Side-chain changes in an antibody Fv directed at a JAB domain protein

The surface covered by the antibody Fv was a patch formed largely of loops on a JAB domain-containing protein from Azohydromonas, where arginines lay alongside acidic residues and leucines. All structures and outcomes described here were computed, and none rests on a measurement of binding.

Target sequence: MSYMDLCRLSAEQLEALVLDPPGPGCELKGSDPGLLRLLPCGDAERSSRLRQVLCAAHELLVRVAHQSVVGRQLLDEPARVRTFLRVHFTGSDRLTLLVVFLDSRMRVIAAENMFAGSTCQLTVYAREVVKRALELGCVAVFTAHNRPGSDDTTPAAGEVQGIHTVRAALARVDIQVLEHYVVAGMEVVSISQPALP

Starting Fv: VH: EVQLVESGGGLVQPGGSLRLSCAASGLTFKYSIMSWVRQAPGKGLEWVSVFQKGFPPNNADSVKGRFTISRDNSKNTLYLQMNSLRAEDTAVYYCAREGDSDGLDVWGQGTTVTVSS VL: DIQMTQSPSSLSASVGDRVTITCRASQSIESRLNWYQQKPGKAPKLLIYAASTLQSGVPSRFSGSGSGTDFTLTISSLQPEDFAIYYCQESFEVNRKPTFGPGTKVDIK

Structure prediction before any mutation:
Amino acid sequence: MSYMDLCRLSAEQLEALVLDPPGPGCELKGSDPGLLRLLPCGDAERSSRLRQVLCAAHELLVRVAHQSVVGRQLLDEPARVRTFLRVHFTGSDRLTLLVVFLDSRMRVIAAENMFAGSTCQLTVYAREVVKRALELGCVAVFTAHNRPGSDDTTPAAGEVQGIHTVRAALARVDIQVLEHYVVAGMEVVSISQPALP
Amino acid sequence: EVQLVESGGGLVQPGGSLRLSCAASGLTFKYSIMSWVRQAPGKGLEWVSVFQKGFPPNNADSVKGRFTISRDNSKNTLYLQMNSLRAEDTAVYYCAREGDSDGLDVWGQGTTVTVSS
Amino acid sequence: DIQMTQSPSSLSASVGDRVTITCRASQSIESRLNWYQQKPGKAPKLLIYAASTLQSGVPSRFSGSGSGTDFTLTISSLQPEDFAIYYCQESFEVNRKPTFGPGTKVDIK
């Protein structure tokens, strides 16, 4: 059984998987398994091939969405922010923190998942956020996290604590978190100053 | 459709005050760089003031201490408070936004300020 | 403060002519130079940003070049609608005094 890590593939390699997918029995790693739960149960060759194509296509879609926002003043396009965040978190079954790094003109430099949790708690490593912000030379960020399996955009206490930890860490190097978004179901809500529940 | 519409211009005596408004439609400019640019009759473009969230406002030396730029995000509106007006402040005043390009890619139609006795 | 100059201050040209306008900054601004066109009674229109990048919707006969302190706007084949005043503008640092050049008037010969 051959193994592919979709996160390590180039865009060209992912396109090749969509256009000429490998045979059945090739396992995929690094794709979000939540997307695959939408497929019917059953272990036919067709179902395995469909799964491979959908996982590769989803990874390409996420990369296209990221590339479509680089260089834009995204925070001043609220509909585009909502679309971008919906695409980014579609099919994700882990609580994940996204950090979007901004330059001095508030244009997107990069958008990166920094942390993942397994429940209602967001684990944050402040050093990694600060390190990445300094490497990119950003002057501000906005952040977002999902609430998998929930339609409620009200963050739990552990989620709020994770958000505050990120804000505090970046503030020490004069980097402001301009907005924070919560993505739950189809809803995207801004919570610029989240309150503790 | 993105539009900027200036208002509040008019005739004012030297030493007077006036507040210009720039209302945006079809865009949110909470984080965009916004500028006021003026043009005296028969003259070139002169930058007046610039605003960006997270930075101190900045004014041209010719208006420093007299003009104040501000923004009201709830009204999606940029303001220029002009005090101690002088004859040389007579001009068409434009508001403009810097978007995804390095330049001012959206301009209003301008509002005329005339300072005379 | 950065001072901007333009040369020539005015020119006369015929439809079809190649027109070249220069702009000079008093210090290096890298490629942070924008070009605008202004017709009488109208607001300026962005033509070129980042010295050489053509703004969306601007005809390809317009082009920009240069870096550092010396910049050029070229109109490869002048059209009747191109008779206007052209301004350069530096945008070197964010939220700082961006300076316009004095303008170059392009008239019908």

Binder residues are marked HC (heavy chain) or LC (light chain), and unmarked residues belong to the target. Numbering runs sequentially along each chain, without an antibody numbering scheme. At the start, the first HC loop lay against D76, P78, L178 and E179, while the third met R72, Q73, R105 and R107. Each candidate was built from and compared with the template, meaning the best design up to that point.

The first candidate carried HC D100E, lengthening an aspartate that formed a salt bridge with R72 and hydrogen bonds with Q73 and R107. Predicted binding was essentially unchanged, and the change was not kept. The glutamate preserved those contacts and added packing on Q73, but HC S32 lost its hydrogen bond to Q73, possibly offsetting the gain.

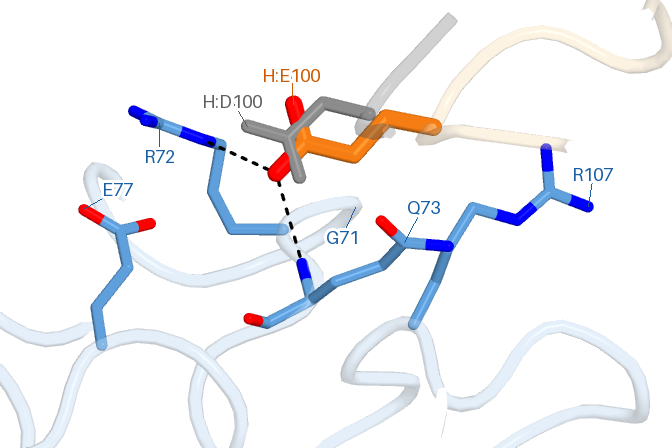
HC D100E near G71, R72, Q73, E77 and R107, with the old side chain gray, the new one orange and target residues blue. Throughout, dashed lines are the polar contacts of just the one model drawn; some don't hold up in repeat predictions, and the text doesn't count them.

HC T28N and HC F55Y came next. The threonine had rested on D76 and P78, while the phenylalanine had no consistent target contact. The pair was favored by the calculation and entered the template. HC N28 retained the packing and added a backbone-to-backbone hydrogen bond with D76, whereas HC Y55 only grazed S104. D76 also gained contacts with HC L27 and HC R97, while losing bonds to the backbone of HC K30 and HC Y31. The binder may have settled better around D76, although neither change was tested alone here.

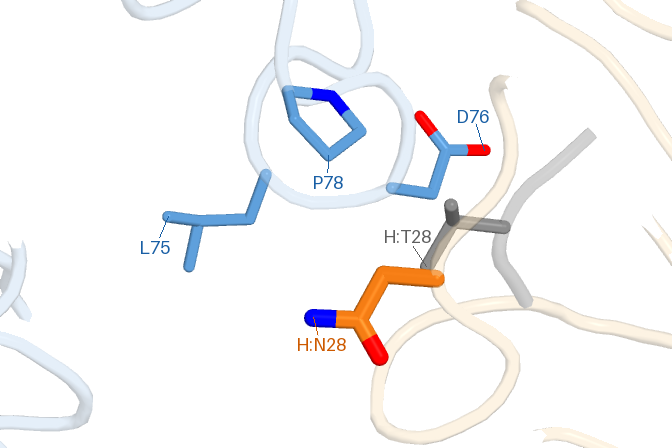
HC T28N beside L75, D76 and P78.

Another candidate combined HC N28G, HC R97K and HC S101L. The asparagine had contacted D76 and P78, the arginine had paired with D76 and E77, and the serine had brushed R107. This was a far poorer predicted binder, with no reliable placement on the target. Glycine may have loosened the loop, and lysine may have spanned the two acids less well.

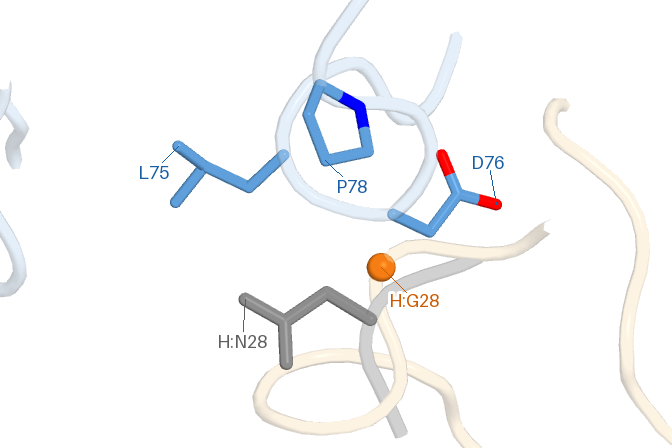
HC N28G with L75, D76 and P78.

HC Y31I, HC G99N and HC D100P were tried together. The tyrosine had packed against L75, D76, L178 and E179, hydrogen bonding to the latter two. The glycine backbone had bonded to Q73, and the aspartate had paired with R72 and R80. The calculation strongly disfavored the combination and gave no dependable complex. Losing the aromatic ring, its hydroxyl and the negative charge plausibly disturbed both loops.

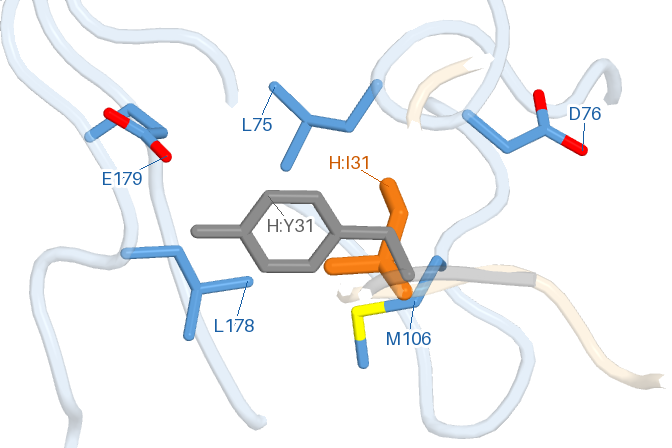
HC Y31I laid onto the earlier design's pose, among L75, D76, M106, L178 and E179.

HC G26A added a methyl group to a residue that lightly touched D76, E77 and P78. It was predicted to strengthen binding and was carried forward. The alanine's own contacts stayed marginal, but HC K53 now packed against L178 and HC D102 against R105. The benefit was probably indirect, perhaps because alanine restricts a loop's backbone more than glycine does.

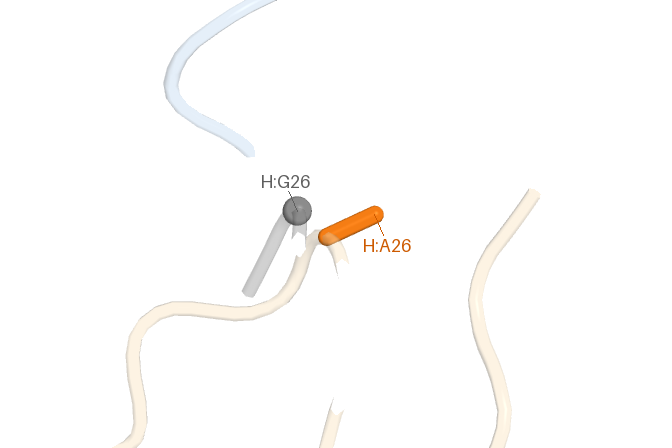
HC G26A, with no target residue close enough to be drawn.

HC G99N was then examined alone, replacing the glycine whose backbone bonded to Q73. The result was a poorer predicted binder. The asparagine made no lasting contact, HC I33 left R105, and HC E98 lost a salt bridge to R107. This part of the loop may need glycine's small size or backbone freedom.

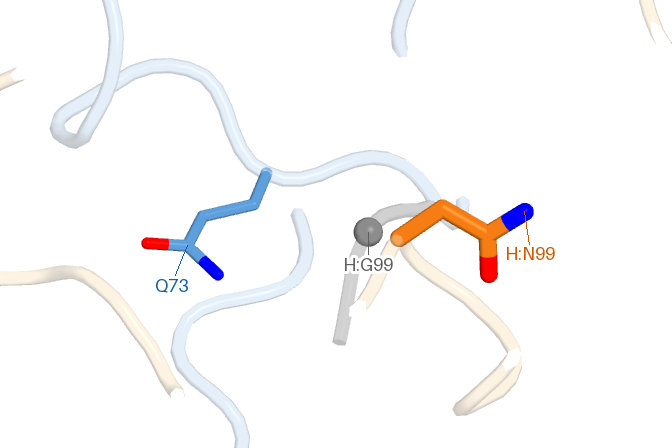
HC G99N beside Q73.

HC L27N, HC N28V and HC Q52G altered a leucine lying on D76, the asparagine against D76 and P78, and a glutamine bonded to the backbone of S104. Together they were predicted to weaken binding greatly. No trustworthy arrangement emerged, so damage near D76 could not be distinguished from damage near S104.

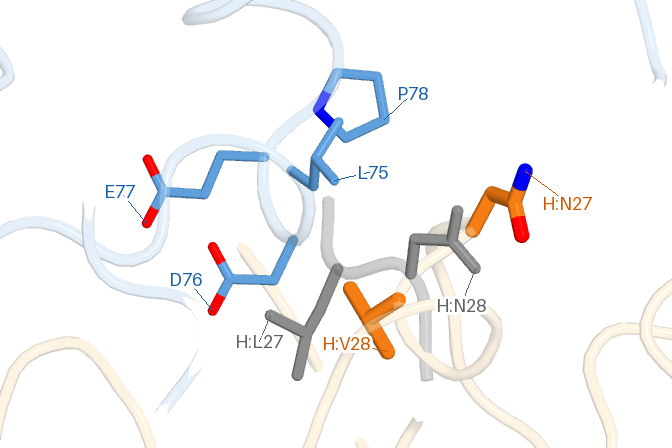
HC N28V and HC L27N near L75, D76, E77 and P78.

HC L27R and HC Y31H replaced that same leucine and the tyrosine that reached L178 and E179. The calculation heavily disfavored this candidate and left its position uncertain. Histidine is aromatic but shorter than tyrosine, so it may have missed the hydrogen bonds, although the new arginine could also have been responsible.

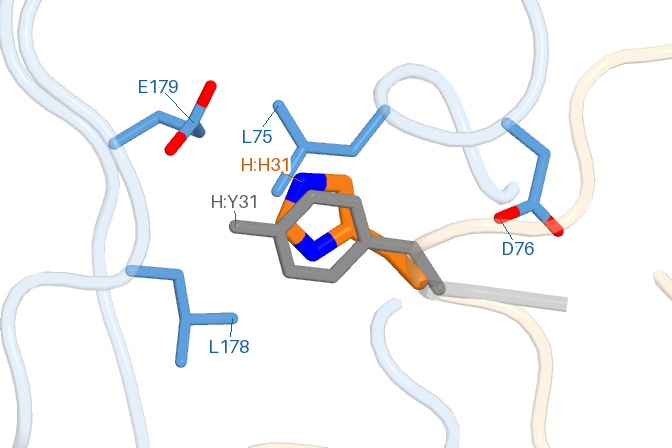
HC Y31H among L75, D76, L178 and E179.

The third HC loop next received HC E98D, HC G99F and HC D102N. The glutamate had paired with R105 and R107, its backbone and the glycine's had bonded to Q73, and the aspartate had lain against R105. Predicted binding fell sharply. The binder shifted, HC D98 and HC N102 held no stable contact, and HC F99 merely skimmed R72. Added bulk and reduced negative charge probably displaced the loop from the arginines.

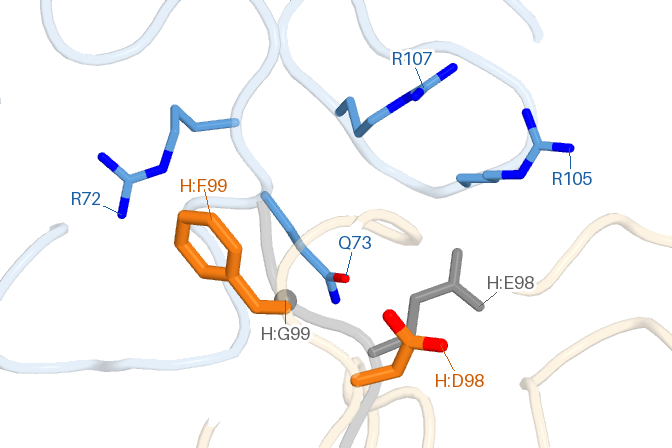
HC E98D and HC G99F with R72, Q73, R105 and R107.

HC I33R and HC G99D put charges in place of an isoleucine resting on R105 and the glycine bonded to Q73. This was a much poorer predicted binder, and its placement was unreliable. Repulsion between the new arginine and R105 was one plausible cause, and loss of the glycine another.

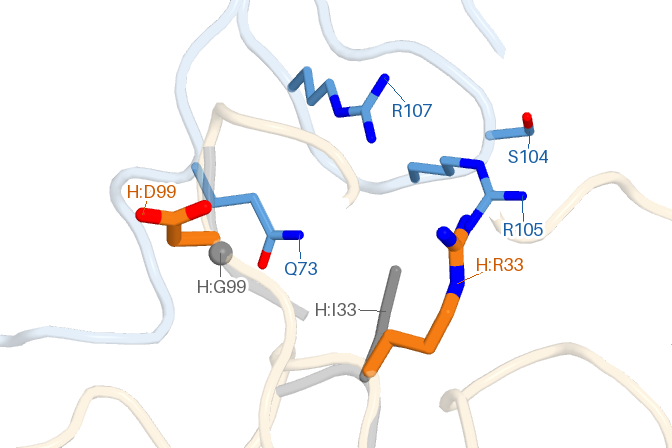
HC G99D and HC I33R laid onto the earlier design's pose, near Q73, S104, R105 and R107.

HC N28T restored the original threonine against D76 and P78, while HC E98D shortened the acid paired with R105 and R107. The calculation was indifferent, and the template stood. Threonine kept the backbone bond to D76, which therefore did not require asparagine. The aspartate still reached R105, though not R107, suggesting that the latter bridge was dispensable.

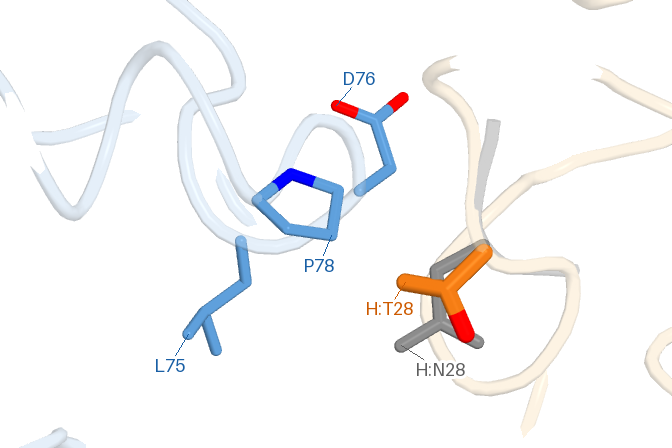
HC N28T beside L75, D76 and P78.

HC D100T removed the charge facing R72 and R80, and LC S91W enlarged a serine at the edge of R105. The pair was predicted to weaken binding. Tryptophan packed against R105, but threonine made only glancing contact with G71, R72 and R107. The added packing apparently could not replace the lost salt bridges and hydrogen bonds.

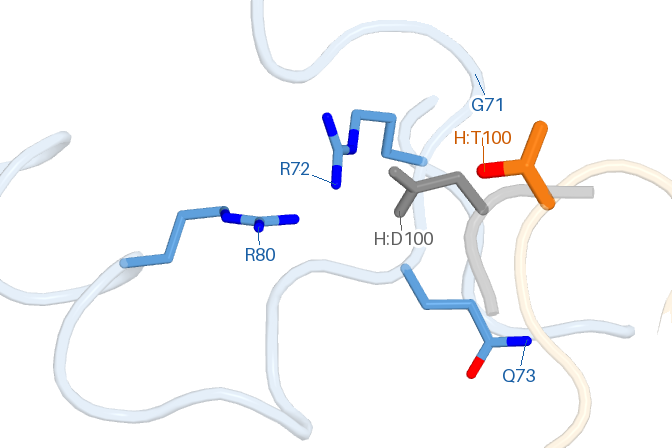
HC D100T with G71, R72, Q73 and R80.

HC Y55F reverted the tyrosine that grazed S104, and LC K97R exchanged a lysine with no regular target contact. Predicted binding stayed level, and neither change was kept. Contacts at both positions were as before, suggesting that the tyrosine hydroxyl contributed little.

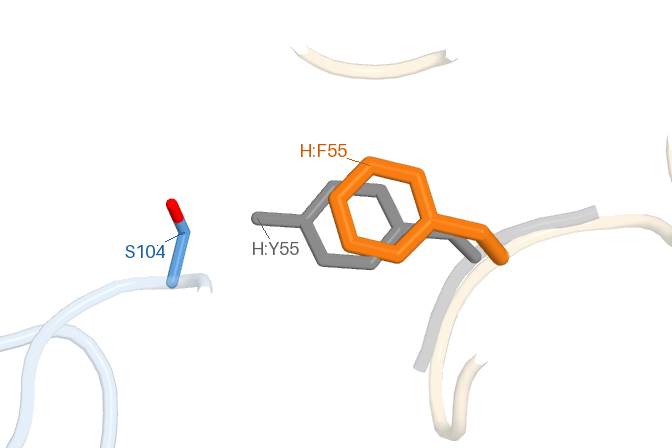
HC Y55F beside S104.

HC K30H and HC D100W replaced a lysine paired with E179 and the aspartate paired with R72 and R80. The candidate was strongly disfavored by the calculation, which found no convincing bound arrangement. A bulky neutral ring probably suited the arginines poorly, though the histidine's share remained unknown.

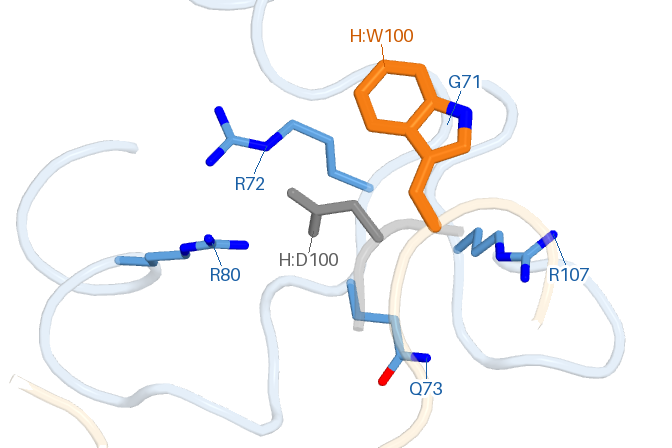
HC D100W laid onto the earlier design's pose, near G71, R72, Q73, R80 and R107.

HC R97W alone replaced the arginine that formed salt bridges with D76 and E77. It produced a far poorer predicted binder. Tryptophan packed against D76 and hydrogen bonded to it, but the bridges were gone, as was the packing of HC Y31 on D76. These adjacent acids seemed to prefer a positive partner to a large neutral one.

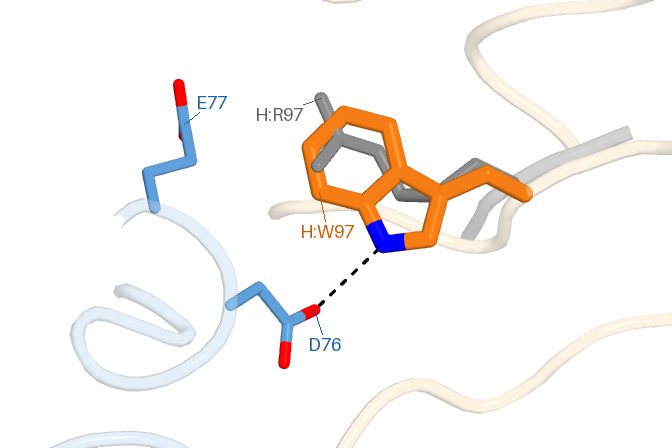
HC R97W facing D76 and E77.

HC G99A made the smallest possible addition to the glycine bonded to Q73. The calculation disfavored it. Alanine only brushed Q73, without the hydrogen bond, and HC E98 again lost R107. As with asparagine, a side chain here appeared to disturb the loop's shape.

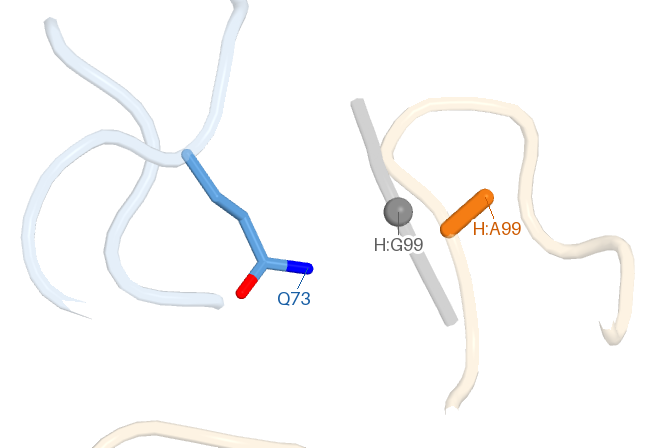
HC G99A beside Q73.

HC F29L, HC K53L and HC D100E were combined in a further candidate. The phenylalanine had no persistent target contact, the lysine had rested on L178, and the aspartate had engaged R72, Q73, R80 and R107. This was a better predicted binder and became the template. HC L29 remained out of steady contact and HC L53 scarcely reached L178. HC E100 kept the aspartate's salt bridges while adding packing on Q73 and R107 and a bond from its own backbone to Q73. Meanwhile HC G99 lost its bond to Q73, HC K30 its bridge to E179, and HC E98 its bridge to R107. Since HC D100E alone had been neutral earlier, the gain may have come from the leucines or from glutamate fitting better in the altered setting.

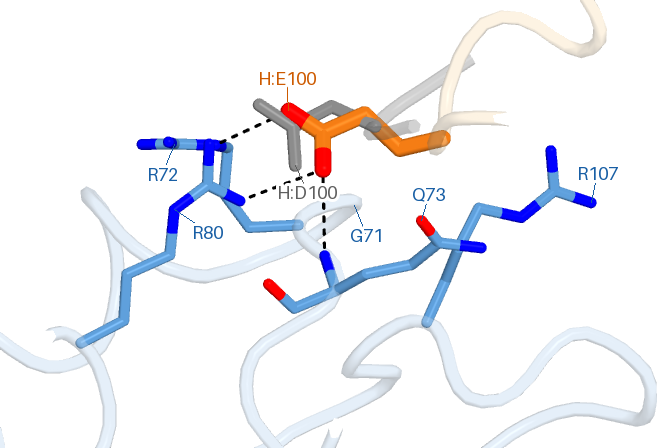
HC D100E among G71, R72, Q73, R80 and R107.

That candidate was the best overall, carrying HC G26A, HC T28N, HC F29L, HC K53L, HC F55Y and HC D100E. It was a far better predicted binder than the starting Fv, although its interface was modelled with only moderate confidence.

Final Fv: VH: EVQLVESGGGLVQPGGSLRLSCAASALNLKYSIMSWVRQAPGKGLEWVSVFQLGYPPNNADSVKGRFTISRDNSKNTLYLQMNSLRAEDTAVYYCAREGESDGLDVWGQGTTVTVSS VL: DIQMTQSPSSLSASVGDRVTITCRASQSIESRLNWYQQKPGKAPKLLIYAASTLQSGVPSRFSGSGSGTDFTLTISSLQPEDFAIYYCQESFEVNRKPTFGPGTKVDIK

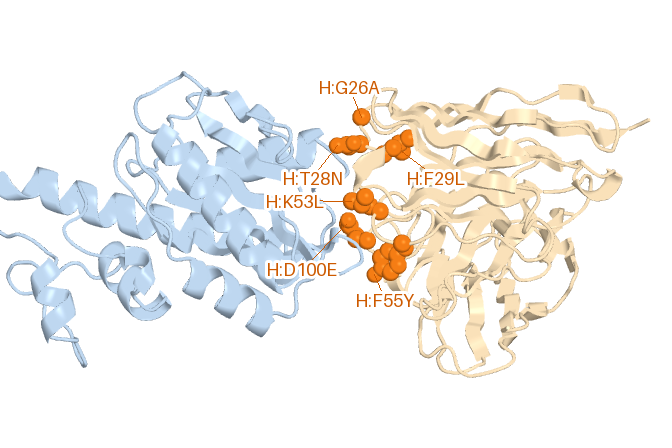
The final complex, with the target pale blue, the binder pale orange and side chains that differ from the start as orange spheres.

Taken together, the predictions favored matching each charged region of the target with the opposite charge. Acidic side chains suited the arginines, with HC E100 facing R72 and R80, HC E98 facing R105, and HC D102 and LC E93 facing R105 and R107. Arginine at HC 97 suited D76 and E77, supported by packing from HC V2, HC L27 and HC N28. At HC 28, either asparagine or threonine could accommodate the backbone bond to D76, and alanine was preferred to glycine at HC 26. The favored designs also retained the ring and hydroxyl of HC Y31 at L178 and E179, the hydrophobic HC I33 against R105, and the polar HC Q52 at S104, although these were only ever changed in combination.

The predictions argued most directly against giving HC G99 a side chain or placing tryptophan at HC 97. Every candidate that removed the acid at HC 100 was also disfavored, always alongside other changes. On this surface, the calculation preferred preserved loop shape and complementary charge to added bulk.